# Designing a minibinder against Stage III sporulation protein D

The target is Stage III sporulation protein D from Clostridium.

Target sequence: MSLCNKVQERIIEEANYIITTKHTIRATAKAFNISKSTIYLDVTSRLFSINKDLYYEVRQVLEFNKKWRYSRGGKACQIRKRGKSLND

Starting binder: DPYTREEADRILDEMMEILAEAARQQGVSAEEIRELLRFVAEIFLSDIEDPEERRYQRRRARRLAKELIEEVEEMEAQ

Predicted complex (target, then binder):
């Protein structure tokens, strides 16, 4: 038997949160009050066994976040502040 | 906060255990595991900023992945 129902439900909630919010694993850990290491294992290794479709959706978010941090870390926030000043 | 050495070691060990069990219980193939490990390990390693620690964990991840893949391929050959 794999993971119990309560653990599987938690992992699904973590996955859906990441998919909808596009948040990082670190931010998700804070939101759920669960360690970053547990979130990593839940949404990568464990999720793959539970629901492959959700795993691939989460994977896309994680890949986007990695690429964004690597190339454009804080620049999106600066652009938004500048756009706010153009409001009139 | 960055992972301690102990936390990072545990994450890799647990990852391998989880995937080995997936192969046994769910029939996840060696090819699927190889592809998953390539991606997940790089995400994990990208979170390690210290170059020496990242190099250590990358070497360890490669060794553990090779051992896991050999184990799963043996399961498939049975």
């Amino acid at each position: 038997m794999s993971l119990c129902n309560k653990v599987q439900e938690r992992i699904i909630e973590e996955a859906n949160y990441i998919i909808t919010t596009k948040h990082t694993i670190r931010a998700t850990a804070k939101a759920f009050n669960i360690s970053k290491s547990t979130i990593y294992l839940d949404v990568t290794s464990r999720l793959f066994s539970i629901n492959k479709d959700l795993y691939y959706e989460v994977r896309q978010v994680l890949e986007f976040n990695k690429k964004w941090r690597y190339s454009r870390g804080g620049k999106a926030c600066q652009i938004r502040k500048r756009g706010k000043s153009l409001n009139d | 906060d960055p992972y301690t050495r102990e936390e990072a070691d545990r994450i890799l060990d647990e990852m391998m255990e989880i995937l080995a069990e997936a192969a046994r219980q769910q029939g996840v193939s060696a090819e699927e595991i190889r592809e998953l490990l390539r991606f997940v390990a790089e995400i994990f390693l990208s979170d390690i900023e210290d170059p020496e620690e990242r190099r250590y964990q990358r070497r360890r991840a490669r060794r553990l992945a090779k051992e896991l893949i050999e184990e799963v391929e043996e399961m498939e050959a049975q």

All structures and binding outcomes described here are computed predictions, not measurements.

## Helix 2 and the target residues facing it

Round 1: What does the substitution L36K do in the binder's second helix?

Result: Predicted affinity decreases sharply, so the starting design stays. L36 rests against target F48 and Y55, whereas the lysine variant cannot be placed reliably on the target. This aromatic patch probably suits a hydrophobic side chain much better than a charge.

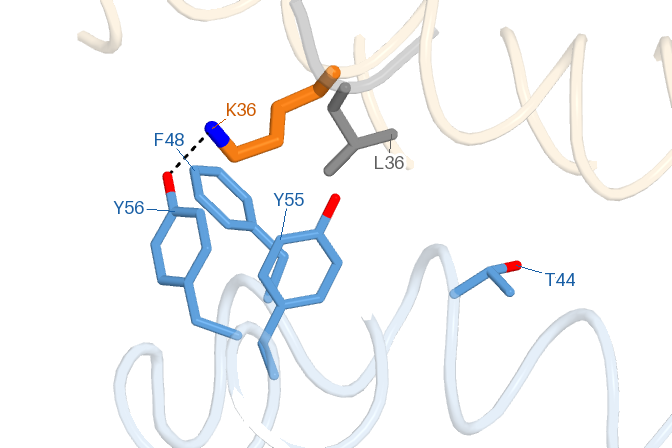
L36K near target T44, F48, Y55 and Y56, with the old side chain gray, the new one orange and target residues blue. Each close-up shows one of several predicted models, with close polar atoms joined by dashes; only those that persist from model to model count as bonds in the text.

Round 2: What about S46E, farther along the same helix?

Result: Predicted affinity increases, and S46E is carried forward. Serine and glutamate both lie against target K66, so the gain may come from placing a negative charge beside a positive one.

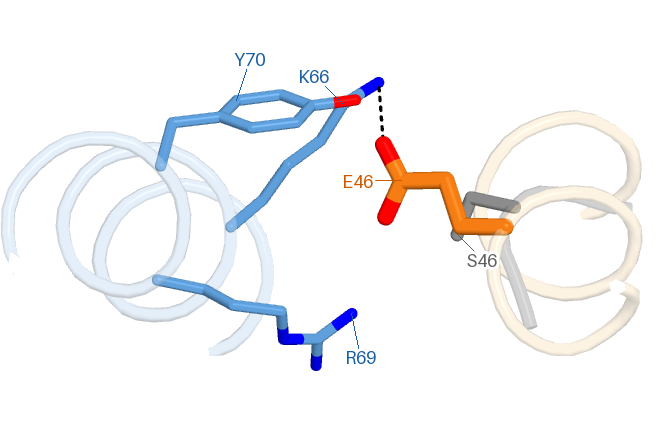
S46E with target K66, R69 and Y70.

Round 3: How does E32Y, also in helix 2, compare with the best design so far?

Result: It is predicted to weaken binding and is dropped. E32 touches target F48 and forms a salt bridge with target K52. Tyrosine finds no lasting partner and the binder sits differently, suggesting that the charge pair helps position it.

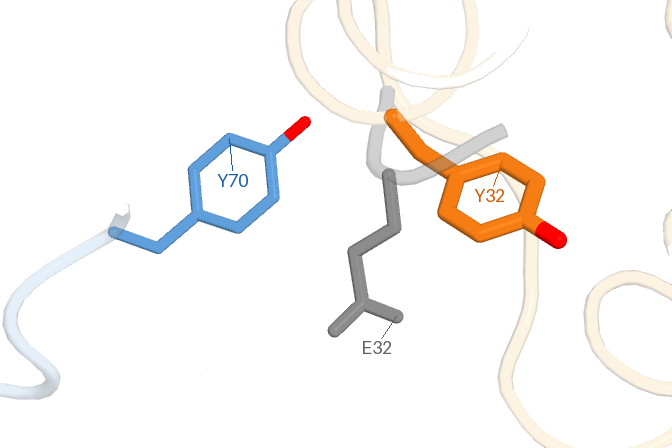
E32Y with target Y70, the old binder overlaid on the new pose.

## Around target Y40 and K36

Round 4: What happens with M15W in helix 1?

Result: There is a large decrease in predicted affinity, and methionine stays. M15 contacts target Y40, while tryptophan also reaches target L41, T44 and S45 and hydrogen-bonds to T44. However, binder L19, E32 and V40 each lose an interaction, as though the bulky ring disturbs the surrounding fit.

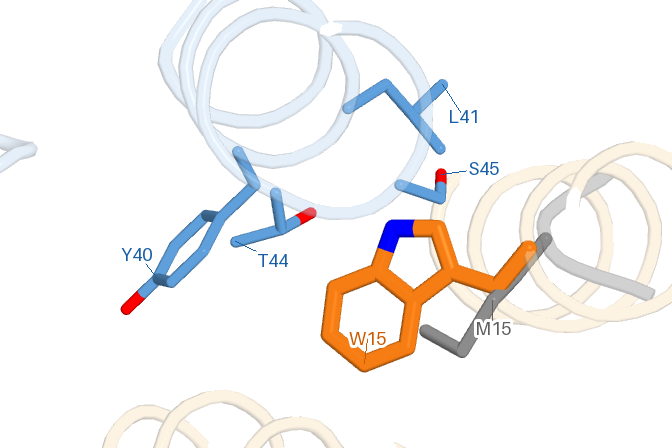
M15W with target Y40, L41, T44 and S45.

Round 5: What is the effect of I43Q in helix 2?

Result: Binding is predicted to weaken greatly, so isoleucine remains. I43 only grazes target Y40, L62 and K66, and glutamine still brushes the first two. Yet binder M15 and F44 lose contact with target Y40, and binder D47 loses its salt bridge to target K36. Isoleucine may support a hydrophobic cluster that a polar amide unsettles.

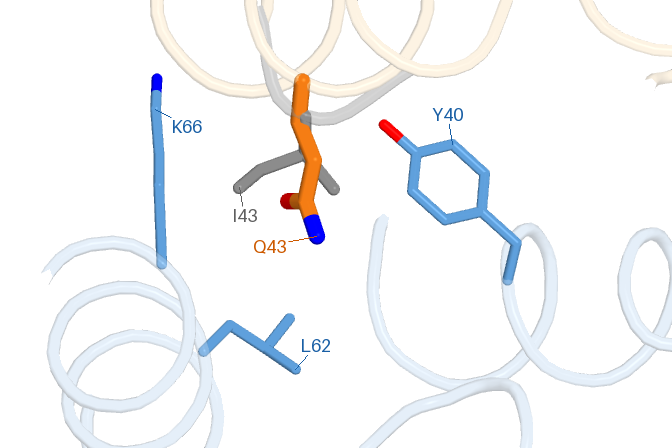
I43Q with target Y40, L62 and K66.

Round 6: How does D47G fare, one helical turn away?

Result: Predicted affinity decreases, and the substitution is discarded. D47 forms salt bridges with target R26 and K36, while glycine holds no stable contact. Losing the acid beside this basic patch is the likely cost, and glycine may also loosen the helix.

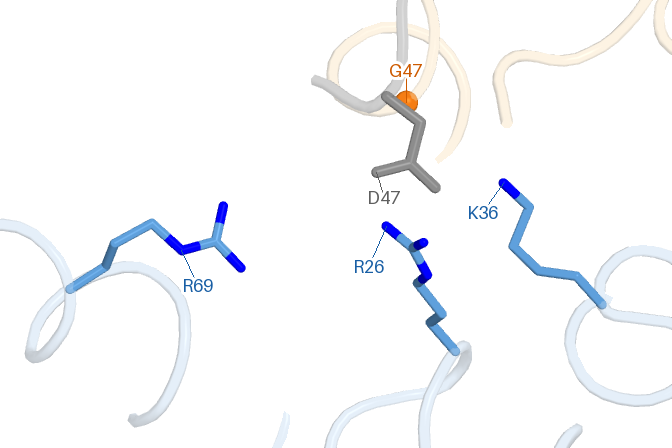
D47G with target R26, K36 and R69.

Round 7: What does D1E do in the binder's opening loop?

Result: Predicted affinity is essentially unchanged, and D1 stays. A backbone hydrogen bond with target K36 gives way to a glancing contact. Both residues are acidic, which may make them interchangeable at the chain's end.

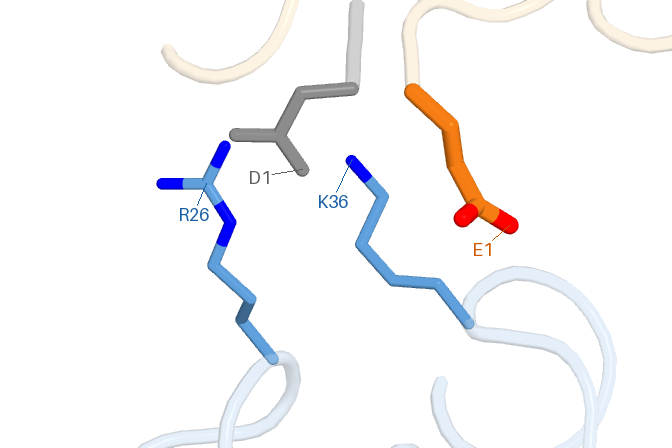
D1E with target R26 and K36.

Round 8: Back in helix 1, what comes of M15L?

Result: The substitution is predicted to strengthen binding and joins S46E in the best design so far. Where methionine leans on target Y40, leucine lightly touches target Y40, L41, T44 and S45. Tryptophan reaches these same residues, so leucine's advantage may be fitting among them without crowding.

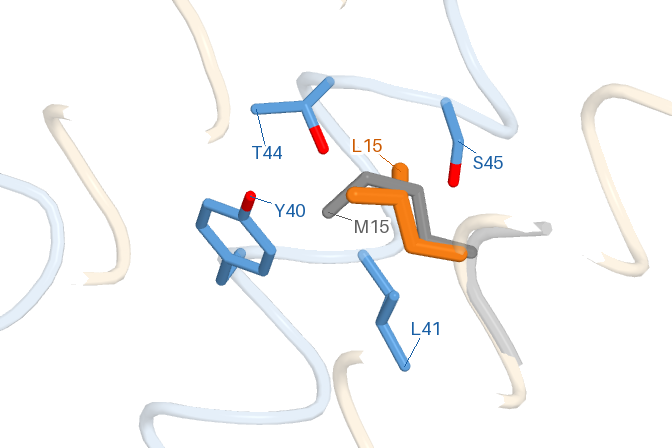
M15L with target Y40, L41, T44 and S45.

Round 9: How does the binder respond to V40W in helix 2?

Result: Predicted affinity decreases steeply, so valine is retained. V40 contacts target T44 and makes a backbone hydrogen bond with target Y40. Tryptophan keeps both, presses against target Y40 and Y55, and hydrogen-bonds to Y55. Elsewhere, binder E42 gains a salt bridge to target K66, while binder R10 loses its hydrogen bond to target S37. Despite the added contacts, the ring is probably too large for this spot.

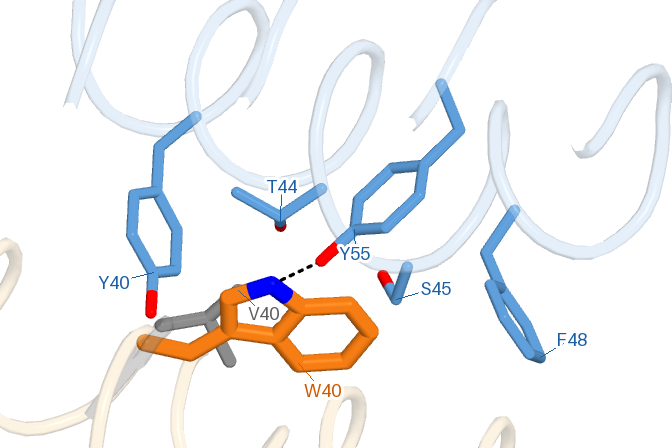
V40W with target Y40, T44, F48 and Y55.

Round 10: What follows from I11W in helix 1?

Result: Much weaker binding is predicted, and I11 stays. Isoleucine sits against target S37 and Y40. Tryptophan adds contact with target L41 and a hydrogen bond to the S37 backbone. Binder L15 and D47 gain interactions, but D1, R10 and Q26 lose some, suggesting that the extra bulk forces an unfavorable adjustment.

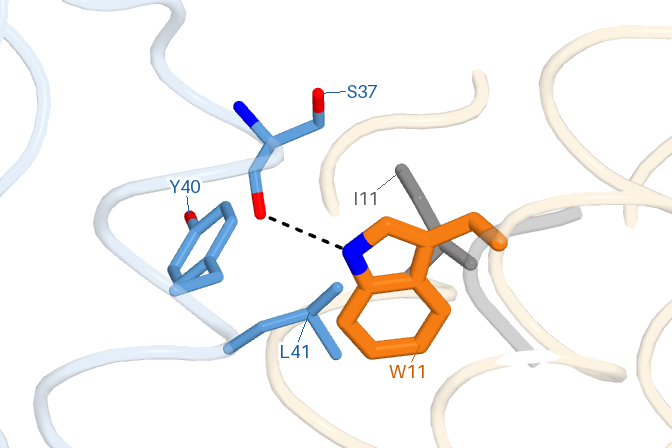
I11W with target S37, Y40 and L41.

Round 11: What does F44Q change in helix 2?

Result: It greatly decreases predicted affinity and is set aside. Both side chains contact target Y40, but an amide is probably a poorer partner for that ring than phenylalanine. Salt bridges also shift: binder E46 and D47 lose those with target K66 and K36, while binder E42 and D47 gain ones with target K66 and R69.

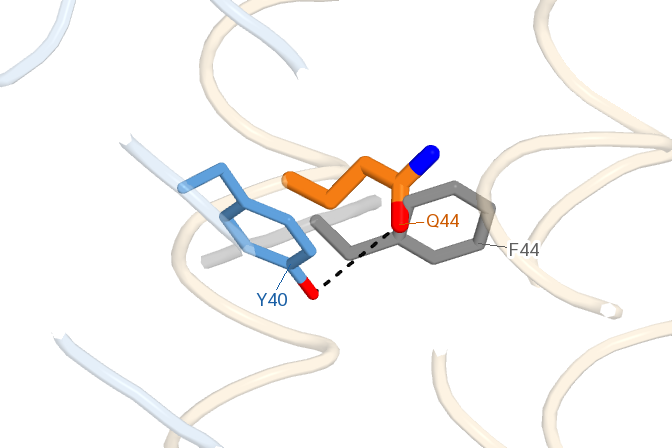
F44Q with target Y40.

## The edges, near target S49 and S37

Round 12: What happens with Q26N at the end of helix 1?

Result: Binding is predicted to weaken, so glutamine remains. Q26 rests on target S49 and hydrogen-bonds to its backbone. Asparagine only skims S49, presumably because its amide sits on a side chain one carbon shorter.

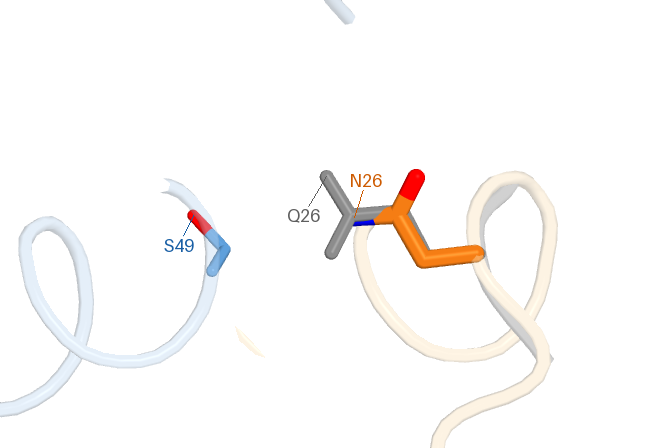
Q26N with target S49.

Round 13: And Y3F, in the opening loop?

Result: Predicted affinity decreases markedly, and tyrosine is kept. Y3 contacts target K36 and S37, whereas phenylalanine retains only K36. Binder Q26 also parts from target S49, although binder E42 and I43 gain contacts. The tyrosine hydroxyl may help seat the loop on this polar surface, but no hydrogen bond is seen that would explain so large an effect.

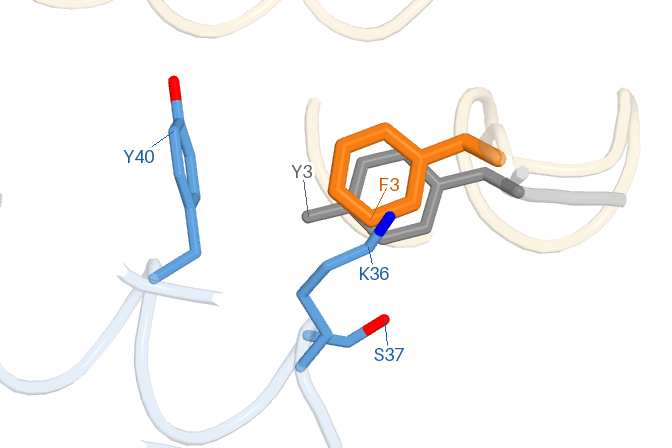
Y3F with target K36, S37 and Y40.

## The central surface and the opening loop

Round 14: What does V40A do in the middle of helix 2?

Result: Predicted affinity increases, and V40A is carried forward with M15L and S46E. Alanine gives up contact with target T44 but keeps the backbone hydrogen bond with target Y40. Binder L15 now settles against target L41, though binder R10 loses its hydrogen bond to target S37. Taken with V40W, this suggests that a small side chain lets the surfaces fit together better.

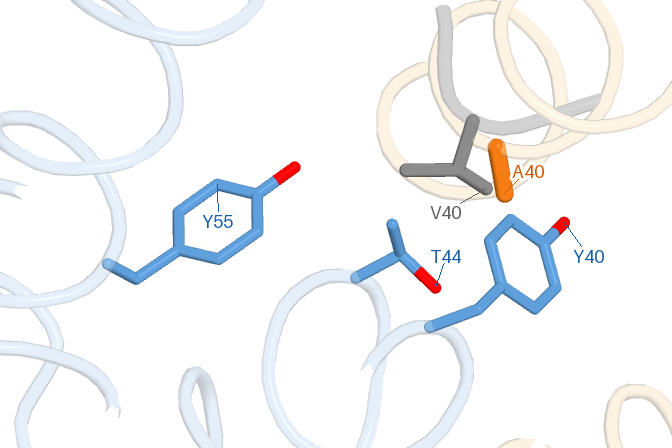
V40A with target Y40, T44 and Y55.

Round 15: How does P2Q fare in the opening loop?

Result: Predicted binding holds about level, and proline stays. Neither residue makes a persistent contact with the target, which probably explains the tolerance.

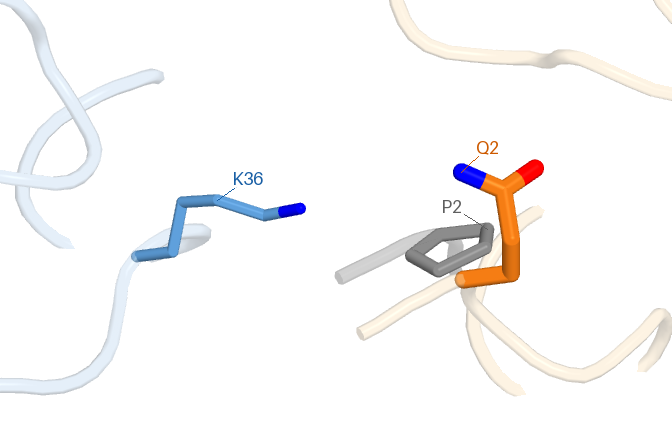
P2Q with target K36.

Round 16: What is the effect of L15I in helix 1?

Result: The substitution is predicted to weaken binding, so leucine remains. L15 contacts target L41, while isoleucine contacts target Y40 instead, as methionine does. Leucine and isoleucine are equal in size, so where the side chain branches seems to matter.

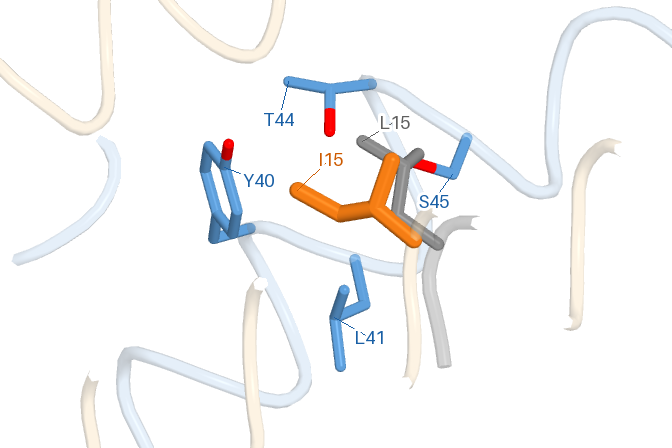
L15I with target Y40, L41, T44 and S45.

## The whole interface

The best design overall combines M15L, V40A and S46E, and its predicted affinity is far higher than that of the starting binder.

Final sequence: DPYTREEADRILDELMEILAEAARQQGVSAEEIRELLRFAAEIFLEDIEDPEERRYQRRRARRLAKELIEEVEEMEAQ

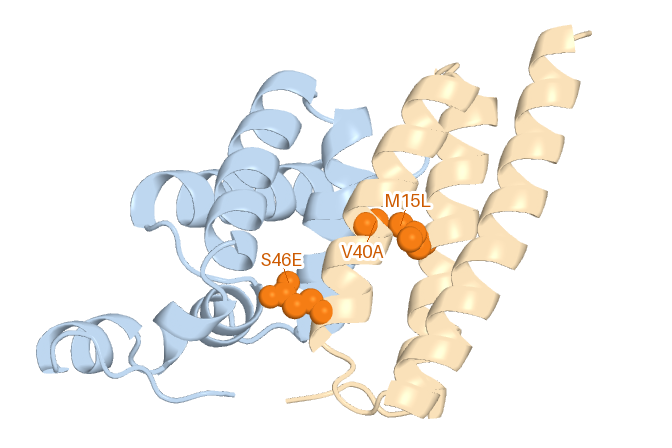
The final complex, with the target pale blue, the binder pale orange and the side chains from M15L, V40A and S46E as orange spheres.

The predictions favor a closely fitted hydrophobic center. Binder I11, I43 and F44 gather around target Y40, and binder L36 covers target F48 and Y55. Among the residues tried, leucine is preferred at binder position 15, against target L41, and the small alanine at binder position 40.

Around that center, they favor acids facing the target's basic residues: binder E32 with target K52, D47 with target K36, and E46 near target K66, although that last contact does not persist in the final model. At the edges, they prefer tyrosine at binder position 3 and glutamine's reach at position 26. Positions 1 and 2 tolerate the substitutions tried.

The predictions argue against lysine at binder position 36, glutamine at 43 or 44, and removing the acids at 32 or 47. They also disfavor tryptophan at 11, 15 or 40, where it touches more of the target yet is expected to weaken binding greatly.